Mutating a nanobody against a bacterial UBP-type domain

A leucine on a short helix near the target's N terminus is the landmark of this site, with acidic side chains close by and a hydrophobic stretch of strand alongside. The target is a bacterial UBP-type domain-containing protein, and the binder is a 125-residue nanobody. Nothing here comes from a binding experiment: every structure and every effect is a prediction.

Target sequence: MAQECAHLDQIRITDTDKHVCEDCVKTGSSWVHLRLCLSCGHVGCCDSSPNRHASKHFITSGHPLVRSIEAGESWVWCYVDRVVAGELAE

Starting nanobody: QVQLQESGGGLVQAGGSLRLSCAASGRTSSIYTMGWFRKAPGKEREFVAAILWNYNFIYYADSVKGRFAFSRDNAKNTVYLQMNSLKPEDTAVYYCVASSYDSILRIIRDLADYWGQGTQVTVSS

The two are predicted to dock like this:
């Protein structure tokens, strides 16, 4: 059986009421798109953003899975395996 | 203590669609994952798709990504598999599966606790 991601059991949270990058607001910085860490709920900015806080969060925490929280997007990304690891049901 | 009943199988021509349903009954409050497997003659059974119920997270096997869509009906403890762009290679008995473990990898590794009786899907060329 082929398995593309071995980290799927690390999901603990898949939704948030946050609409800002938690780290950018501390410095008055801007972001492009937001990602939700599915292990701890951290909301950070995407890699097209100046600060790339979601990727930095992966580096410091080791939490492998993020989802997009942009409207109309449901995909889940795994930083460790570098694949789309699934999606959120509506 | 959990029973799973599949429906919606049948015969369809290649390129067509079918929608499978699986209704769970019994002690369903203990179910944290549900999914689908399939078994074709002469092949080992194969993971198709699964959902982590409490997180609305769905994972698909590569062979069905983009063609099959998994969904659920919260009010009825029912999951669905919408199968589009069907190919002869999709011909199989499709089984609904469920687990009391909050682990999608356990489903993928063929360790589901509950299995339905299966519904036949036949795709003609």
């Amino acid at each position: 059986m082929a398995q593309e991601c071995a980290h799927l059991d690390q999901i603990r949270i898949t939704d948030t009421d946050k609409h800002v990058c938690e780290d950018c607001v501390k410095t008055g910085s801007s972001w492009v798109h937001l990602r939700l860490c599915l292990s701890c709920g951290h909301v950070g900015c995407c890699d097209s953003s100046p600060n790339r806080h979601a990727s930095k969060h992966f580096i410091t925490s080791g939490h492998p899975l993020v989802r997009s929280i942009e409207a109309g997007e449901s995909w889940v990304w795994c930083y460790v395996d570098r694949v789309v690891a699934g999606e959120l049901a509506e | 203590q959990v029973q799973l009943q599949e429906s919606g199988g049948g015969l369809v021509q290649a390129g067509g669609s079918l929608r499978l349903s699986c209704a769970a009954s019994g002690r369903t409050s203990s179910i944290y994952t549900m999914g689908w497997f399939r078994k074709a003659p002469g092949k080992e059974r194969e993971f198709v798709a699964a959902i982590l119920w409490n997180y609305n997270f769905i994972y698909y096997a590569d062979s069905v990504k983009g063609r099959f869509a998994f969904s659920r009906d919260n009010a009825k403890n029912t999951v669905y598999l919408q199968m589009n762009s069907l190919k002869p290679e999709d011909t199989a008995v499709y089984y609904c599966v469920a687990s009391s473990y909050d682990s999608i990898l356990r489903i993928i590794r063929d360790l589901a606790d509950y299995w339905g009786q299966g519904t036949q899907v036949t795709v003609s060329s």

Numbering is sequential along each chain, with no antibody scheme. The landmark is target Leu8, which the nanobody approaches with CDR2 and CDR3. All mutations are in the nanobody, and each mutant is built on and compared with the baseline, meaning the best design so far.

The first mutant is I108L in CDR3, where Ile108 only grazes target Leu8. I108L is predicted to be very unfavorable for binding. The mutant has no reliable docked position, and so faint a contact does not explain that. Perhaps the beta-branched isoleucine helps shape the loop. Ile108 stays.

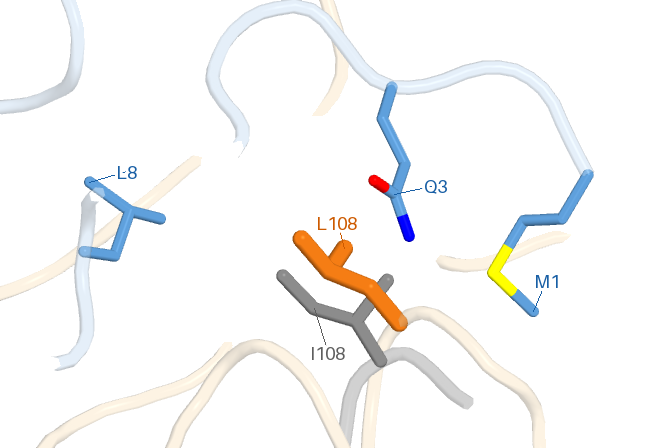
I108L near target Met1, Gln3 and Leu8, with the old side chain gray, the new one orange and target residues blue. The close-ups each come from a single predicted structure, whose polar contacts are dashed; some don't hold up in repeat predictions, and the text doesn't count them.

Y55F changes a CDR2 tyrosine that lies against target Ile11, Arg12 and Thr14, with a backbone hydrogen bond to Thr14. As for this mutation, the binder ends up binding better in the prediction. Phe55 keeps those contacts and adds target Ile13. The hydroxyl had no evident hydrogen-bond partner, so removing it probably lets the ring settle closer to the target loop. Y55F joins the baseline.

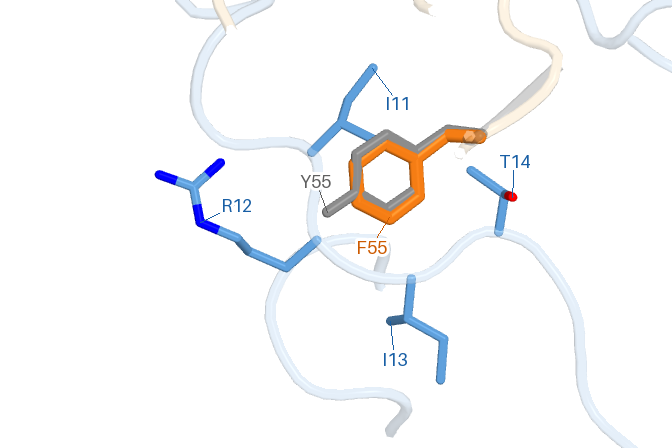
Y55F beside target Ile11, Arg12, Ile13 and Thr14.

F57V replaces the CDR2 ring that rests on target Leu8, Ile11, Val76, Ala85 and Gly86. The computed binding call is a large loss, and the complex can no longer be modelled with confidence. Valine is hydrophobic too, but likely too short to span a patch running from the helix to the strands. Phe57 stays.

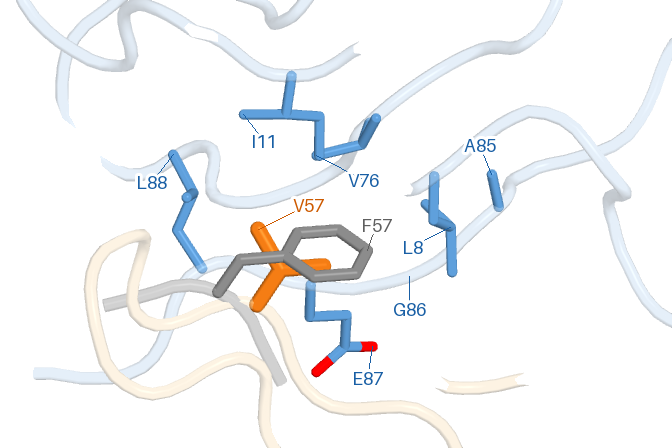
F57V among target Leu8, Ile11, Val76, Ala85 and Gly86.

L105K alters a CDR3 leucine that contacts target Ala6, Leu8 and Asp9. Introducing it sharply decreases the predicted affinity. Lys105 touches Ala6 and hydrogen-bonds to its backbone, but leaves Leu8 and forms no salt bridge with the nearby acids. Binder Tyr60 gains a hydrogen bond to target Glu87, while binder Leu52 loses target Ile11, Phe55 loses target Ile13, and Ile104 loses its backbone bond to target Asp9. A flexible, charged chain seems a poor cover for Leu8, and the mutation is dropped.

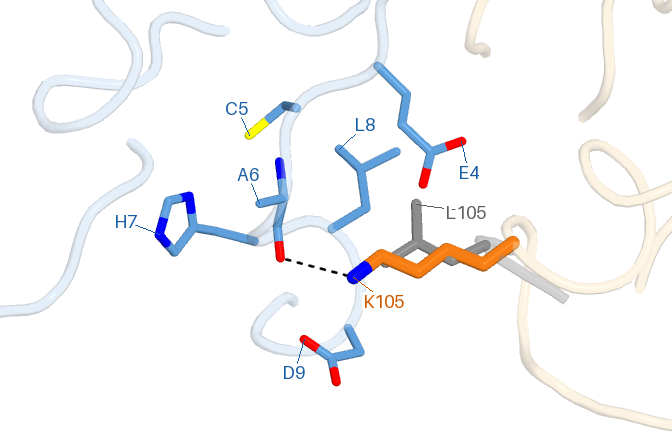
L105K along the target stretch from Glu4 to Asp9.

The next mutant combines F55W, N56D, F57L and L105T. In the baseline, Phe55 lines target Ile11 through Thr14, Asn56 hydrogen-bonds to the backbone of target Ala89, Phe57 covers the hydrophobic patch, and Leu105 meets the helix. The modelled complex is likely far looser than with the baseline. No dependable arrangement emerges, and the blame cannot be divided, although shrinking Phe57 again is a reasonable suspect. None of the four is kept.

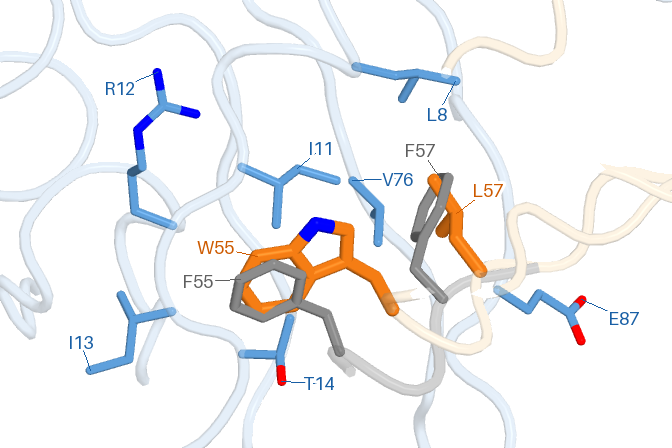
F57L and F55W with target Leu8, Ile11 through Thr14, Val76 and Glu87.

R109N replaces a CDR3 arginine that forms a salt bridge with target Glu4. With this mutation, the binder is expected to bind less strongly. Asn109 makes no lasting target contact, and binder Ile108 loses the contact it has with Glu4 in the baseline. Asparagine presumably lacks both the reach and the charge to hold that glutamate. Arg109 stays.

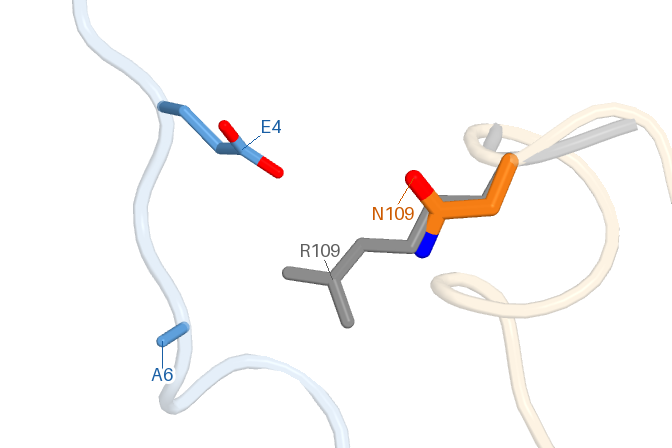
R109N near target Glu4 and Ala6.

N56R changes the CDR2 asparagine that sits against target Ala89 and bonds to its backbone. N56R is predicted to be favorable for binding. Arg56 preserves the backbone bonds, leans on target Leu88 and reaches target Asp15 for a salt bridge. Elsewhere, binder Leu105 picks up target Glu4, and binder Tyr59 lets go of target Ala85. The new charge pair and packing apparently outweigh any repulsion from nearby target Arg67. N56R is carried forward.

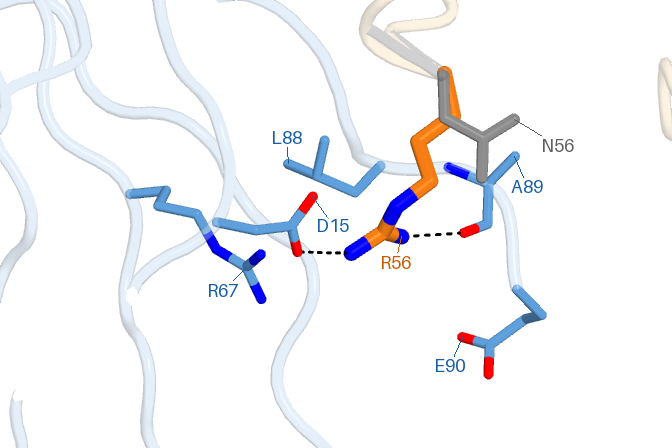
N56R with target Asp15, Arg67, Leu88 and Ala89.

F57T returns to the ring lying across target Leu8, Ile11, Val76, Ala85 and Gly86. As for this substitution, the binder ends up binding far worse in the model, with no trustworthy placement on the target. Threonine is about as small as valine and adds a hydroxyl, so the likely shared problem is a poorly filled hydrophobic patch. The baseline is unchanged.

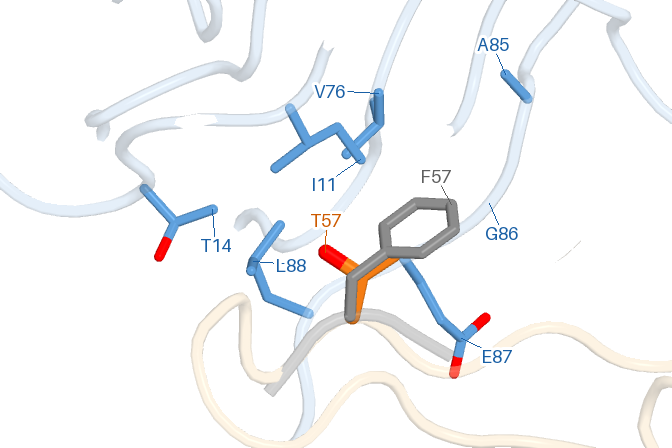
F57T overlaid on the baseline complex, near target Ile11, Val76, Ala85 and Gly86.

Y59R swaps a CDR2 tyrosine that rests against target Glu4 and hydrogen-bonds to its backbone. The predicted binding call is a loss. Arg59 merely brushes target Gln3, Glu4, Val84, Ala85 and Gly86. Binder Leu105 and Ile108 both lose Glu4, and Leu105 also loses a backbone bond to target Asp9. Arginine looks attractive beside a glutamate, but no salt bridge forms, and the ring probably supports this corner better. Tyr59 stays.

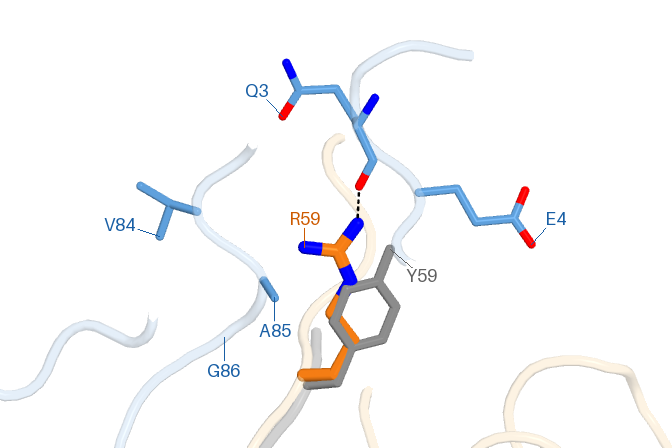
Y59R near target Gln3, Glu4, Val84, Ala85 and Gly86.

R56A, Y59N, I108V and R109P come together. Arg56 pairs with target Asp15, while the other three original residues all contact target Glu4. Introducing the set greatly decreases the computed affinity, and the binding geometry becomes uncertain. Both salt bridges lose their arginine, and proline could distort CDR3, but no single cause can be isolated. The set is discarded.

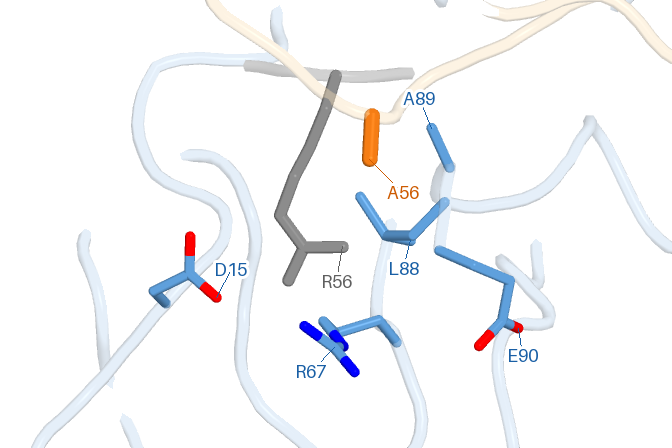
R56A overlaid on the baseline complex, near target Asp15, Arg67, Leu88 and Ala89.

T33V is in CDR1, where Thr33 has no consistent contact with the target. The predicted complex is likely about as tight as with the baseline. Val33 also stays clear of the target, which would explain why trading a hydroxyl for a methyl matters little. The baseline stands.

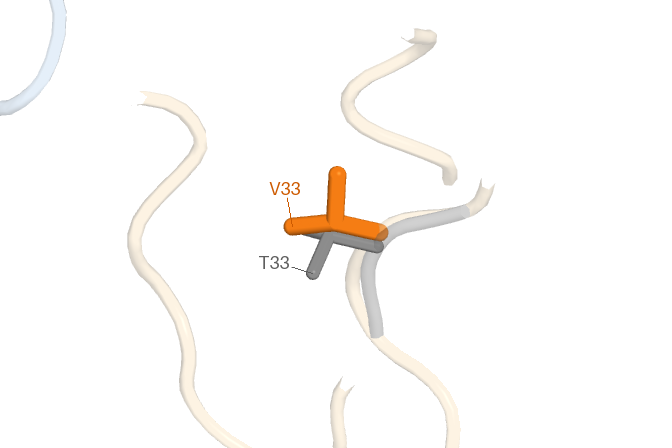
T33V, with no target residue close enough to draw.

L111E puts a charge in CDR3 at a leucine that makes no persistent target contact. With this mutation, the binder is expected to bind about as strongly as before. Glu111 finds no partner either, and is presumably too far from the target's acids to be repelled. The baseline again stands.

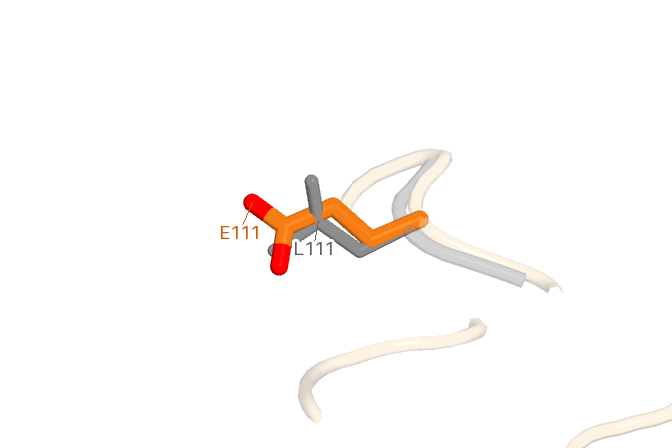
L111E, with no target residue within drawing range.

Another mutant carries L52M, R56Q, F57T and S103E. Leu52 touches target Ile11, Arg56 pairs with target Asp15, Phe57 covers the hydrophobic patch, and Ser103 hydrogen-bonds to target Asp9. The combination is predicted to be strongly unfavorable for binding, and no credible docking results. F57T alone has a similar effect, so this says little about the others, though a glutamate facing Asp9 could add repulsion. Nothing is kept.

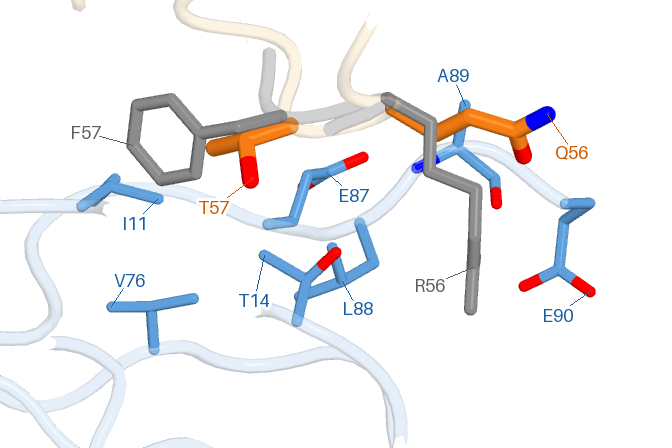
F57T and R56Q overlaid on the baseline complex, near target Ile11, Val76, Leu88 and Ala89.

Y59F removes the hydroxyl from the tyrosine that contacts target Glu4 and bonds to its backbone. As for Y59F, the binder ends up with about the same predicted binding. Phe59 gives up the hydrogen bond but still lies against Glu4. Taken with Y59R, this suggests that the ring matters more than the hydroxyl. The baseline retains tyrosine.

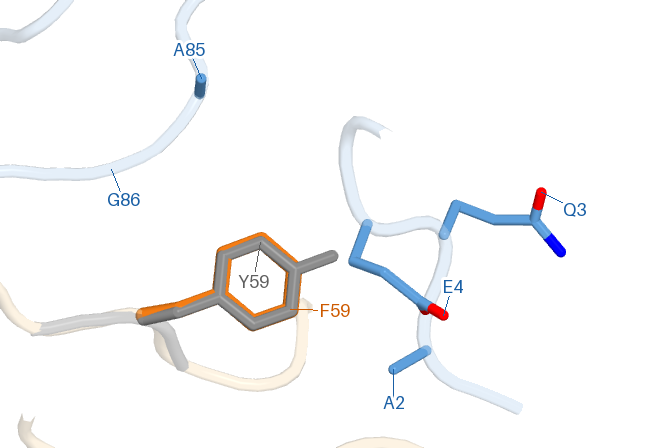
Y59F near target Gln3, Glu4, Ala85 and Gly86.

T33V, W53L, L105H and L111E are made together. Of the original residues, only Leu105 steadily touches the target, at Glu4, Ala6, Leu8 and Asp9, with a backbone bond to Asp9. The computed binding call is a gain. His105 keeps contact with Glu4, Ala6 and Leu8 and hydrogen-bonds to Glu4 and the Leu8 backbone, although it and binder Ile104 lose their bonds to Asp9. The other three positions remain off the interface.

Unlike lysine, histidine may suit this spot because its compact ring can both cover Leu8 and form hydrogen bonds. T33V and L111E are each neutral alone, but neither L105H nor W53L is tested separately, so the credit belongs to the set. All four enter the baseline.

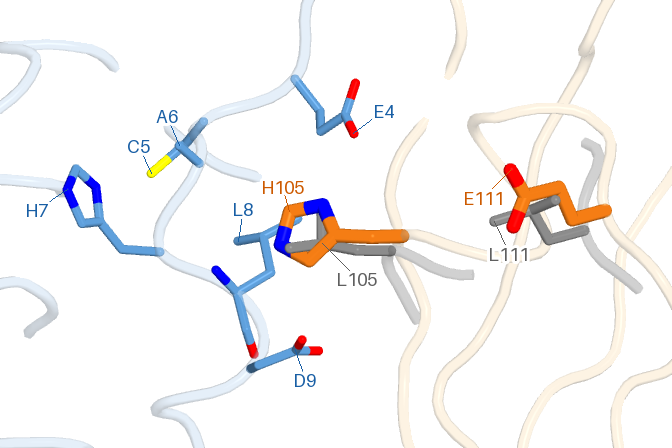
L105H and L111E, with the target stretch from Glu4 to Asp9.

R56Q, F57S, S103N and R109K alter the salt bridges to target Asp15 and Glu4 (Arg56 and Arg109), the ring on the hydrophobic patch (Phe57) and a hydrogen bond to target Asp9 (Ser103). Introducing them severely decreases the predicted affinity, leaving no well-defined complex. A tiny polar residue at 57 fits the earlier pattern, but the four effects cannot be separated. The baseline is retained.

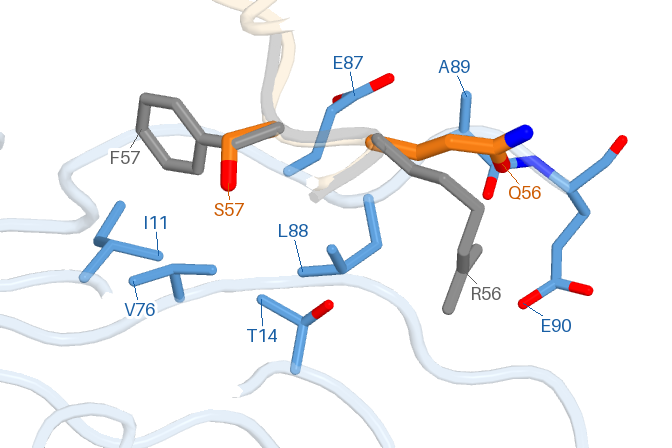
R56Q and F57S overlaid on the baseline complex, near target Ile11, Val76, Leu88 and Ala89.

The best design overall carries T33V, W53L, Y55F, N56R, L105H and L111E. It is predicted to bind far better than the starting nanobody, with a confidently modelled interface.

Final nanobody: QVQLQESGGGLVQAGGSLRLSCAASGRTSSIYVMGWFRKAPGKEREFVAAILLNFRFIYYADSVKGRFAFSRDNAKNTVYLQMNSLKPEDTAVYYCVASSYDSIHRIIRDEADYWGQGTQVTVSS

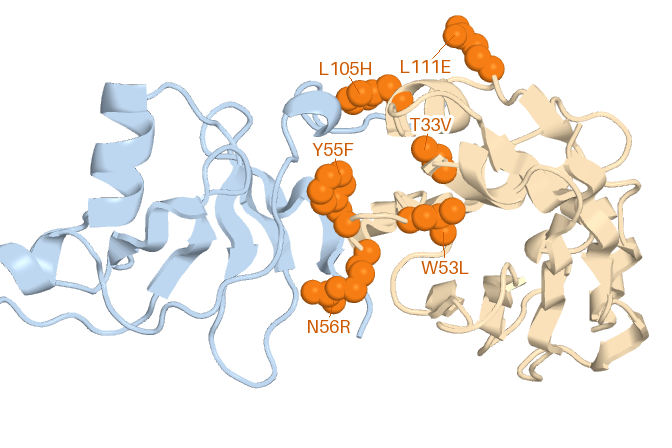
The whole final complex, with the target pale blue, the binder pale orange and side chains that differ from the start as orange spheres.

For this target, the predictions favor a large aromatic at binder position 57, covering target Leu8, Ile11, Val76, Ala85 and Gly86. Beside it, they favor phenylalanine at 55 against the target's Ile11 to Thr14 loop, and arginine at 56 to reach target Asp15. Backbone bonds from binder 56 and 58 to target Ala89 and Glu87 hold CDR2 along the strand edge.

Around target Glu4, the predictions favor tyrosine or phenylalanine at binder 59, isoleucine at 108 and arginine at 109. Position 105 appears to need a side chain that keeps contact with target Leu8, with histidine present in the best combination. Binder Ser103 bonds to target Asp9 but is never varied alone, and positions 33 and 111 tolerate the changes tried. The models argue against small residues at 57, leucine at 108, asparagine at 109, and lysine at 105 or arginine at 59, where a positive charge lands near an acid without pairing with it.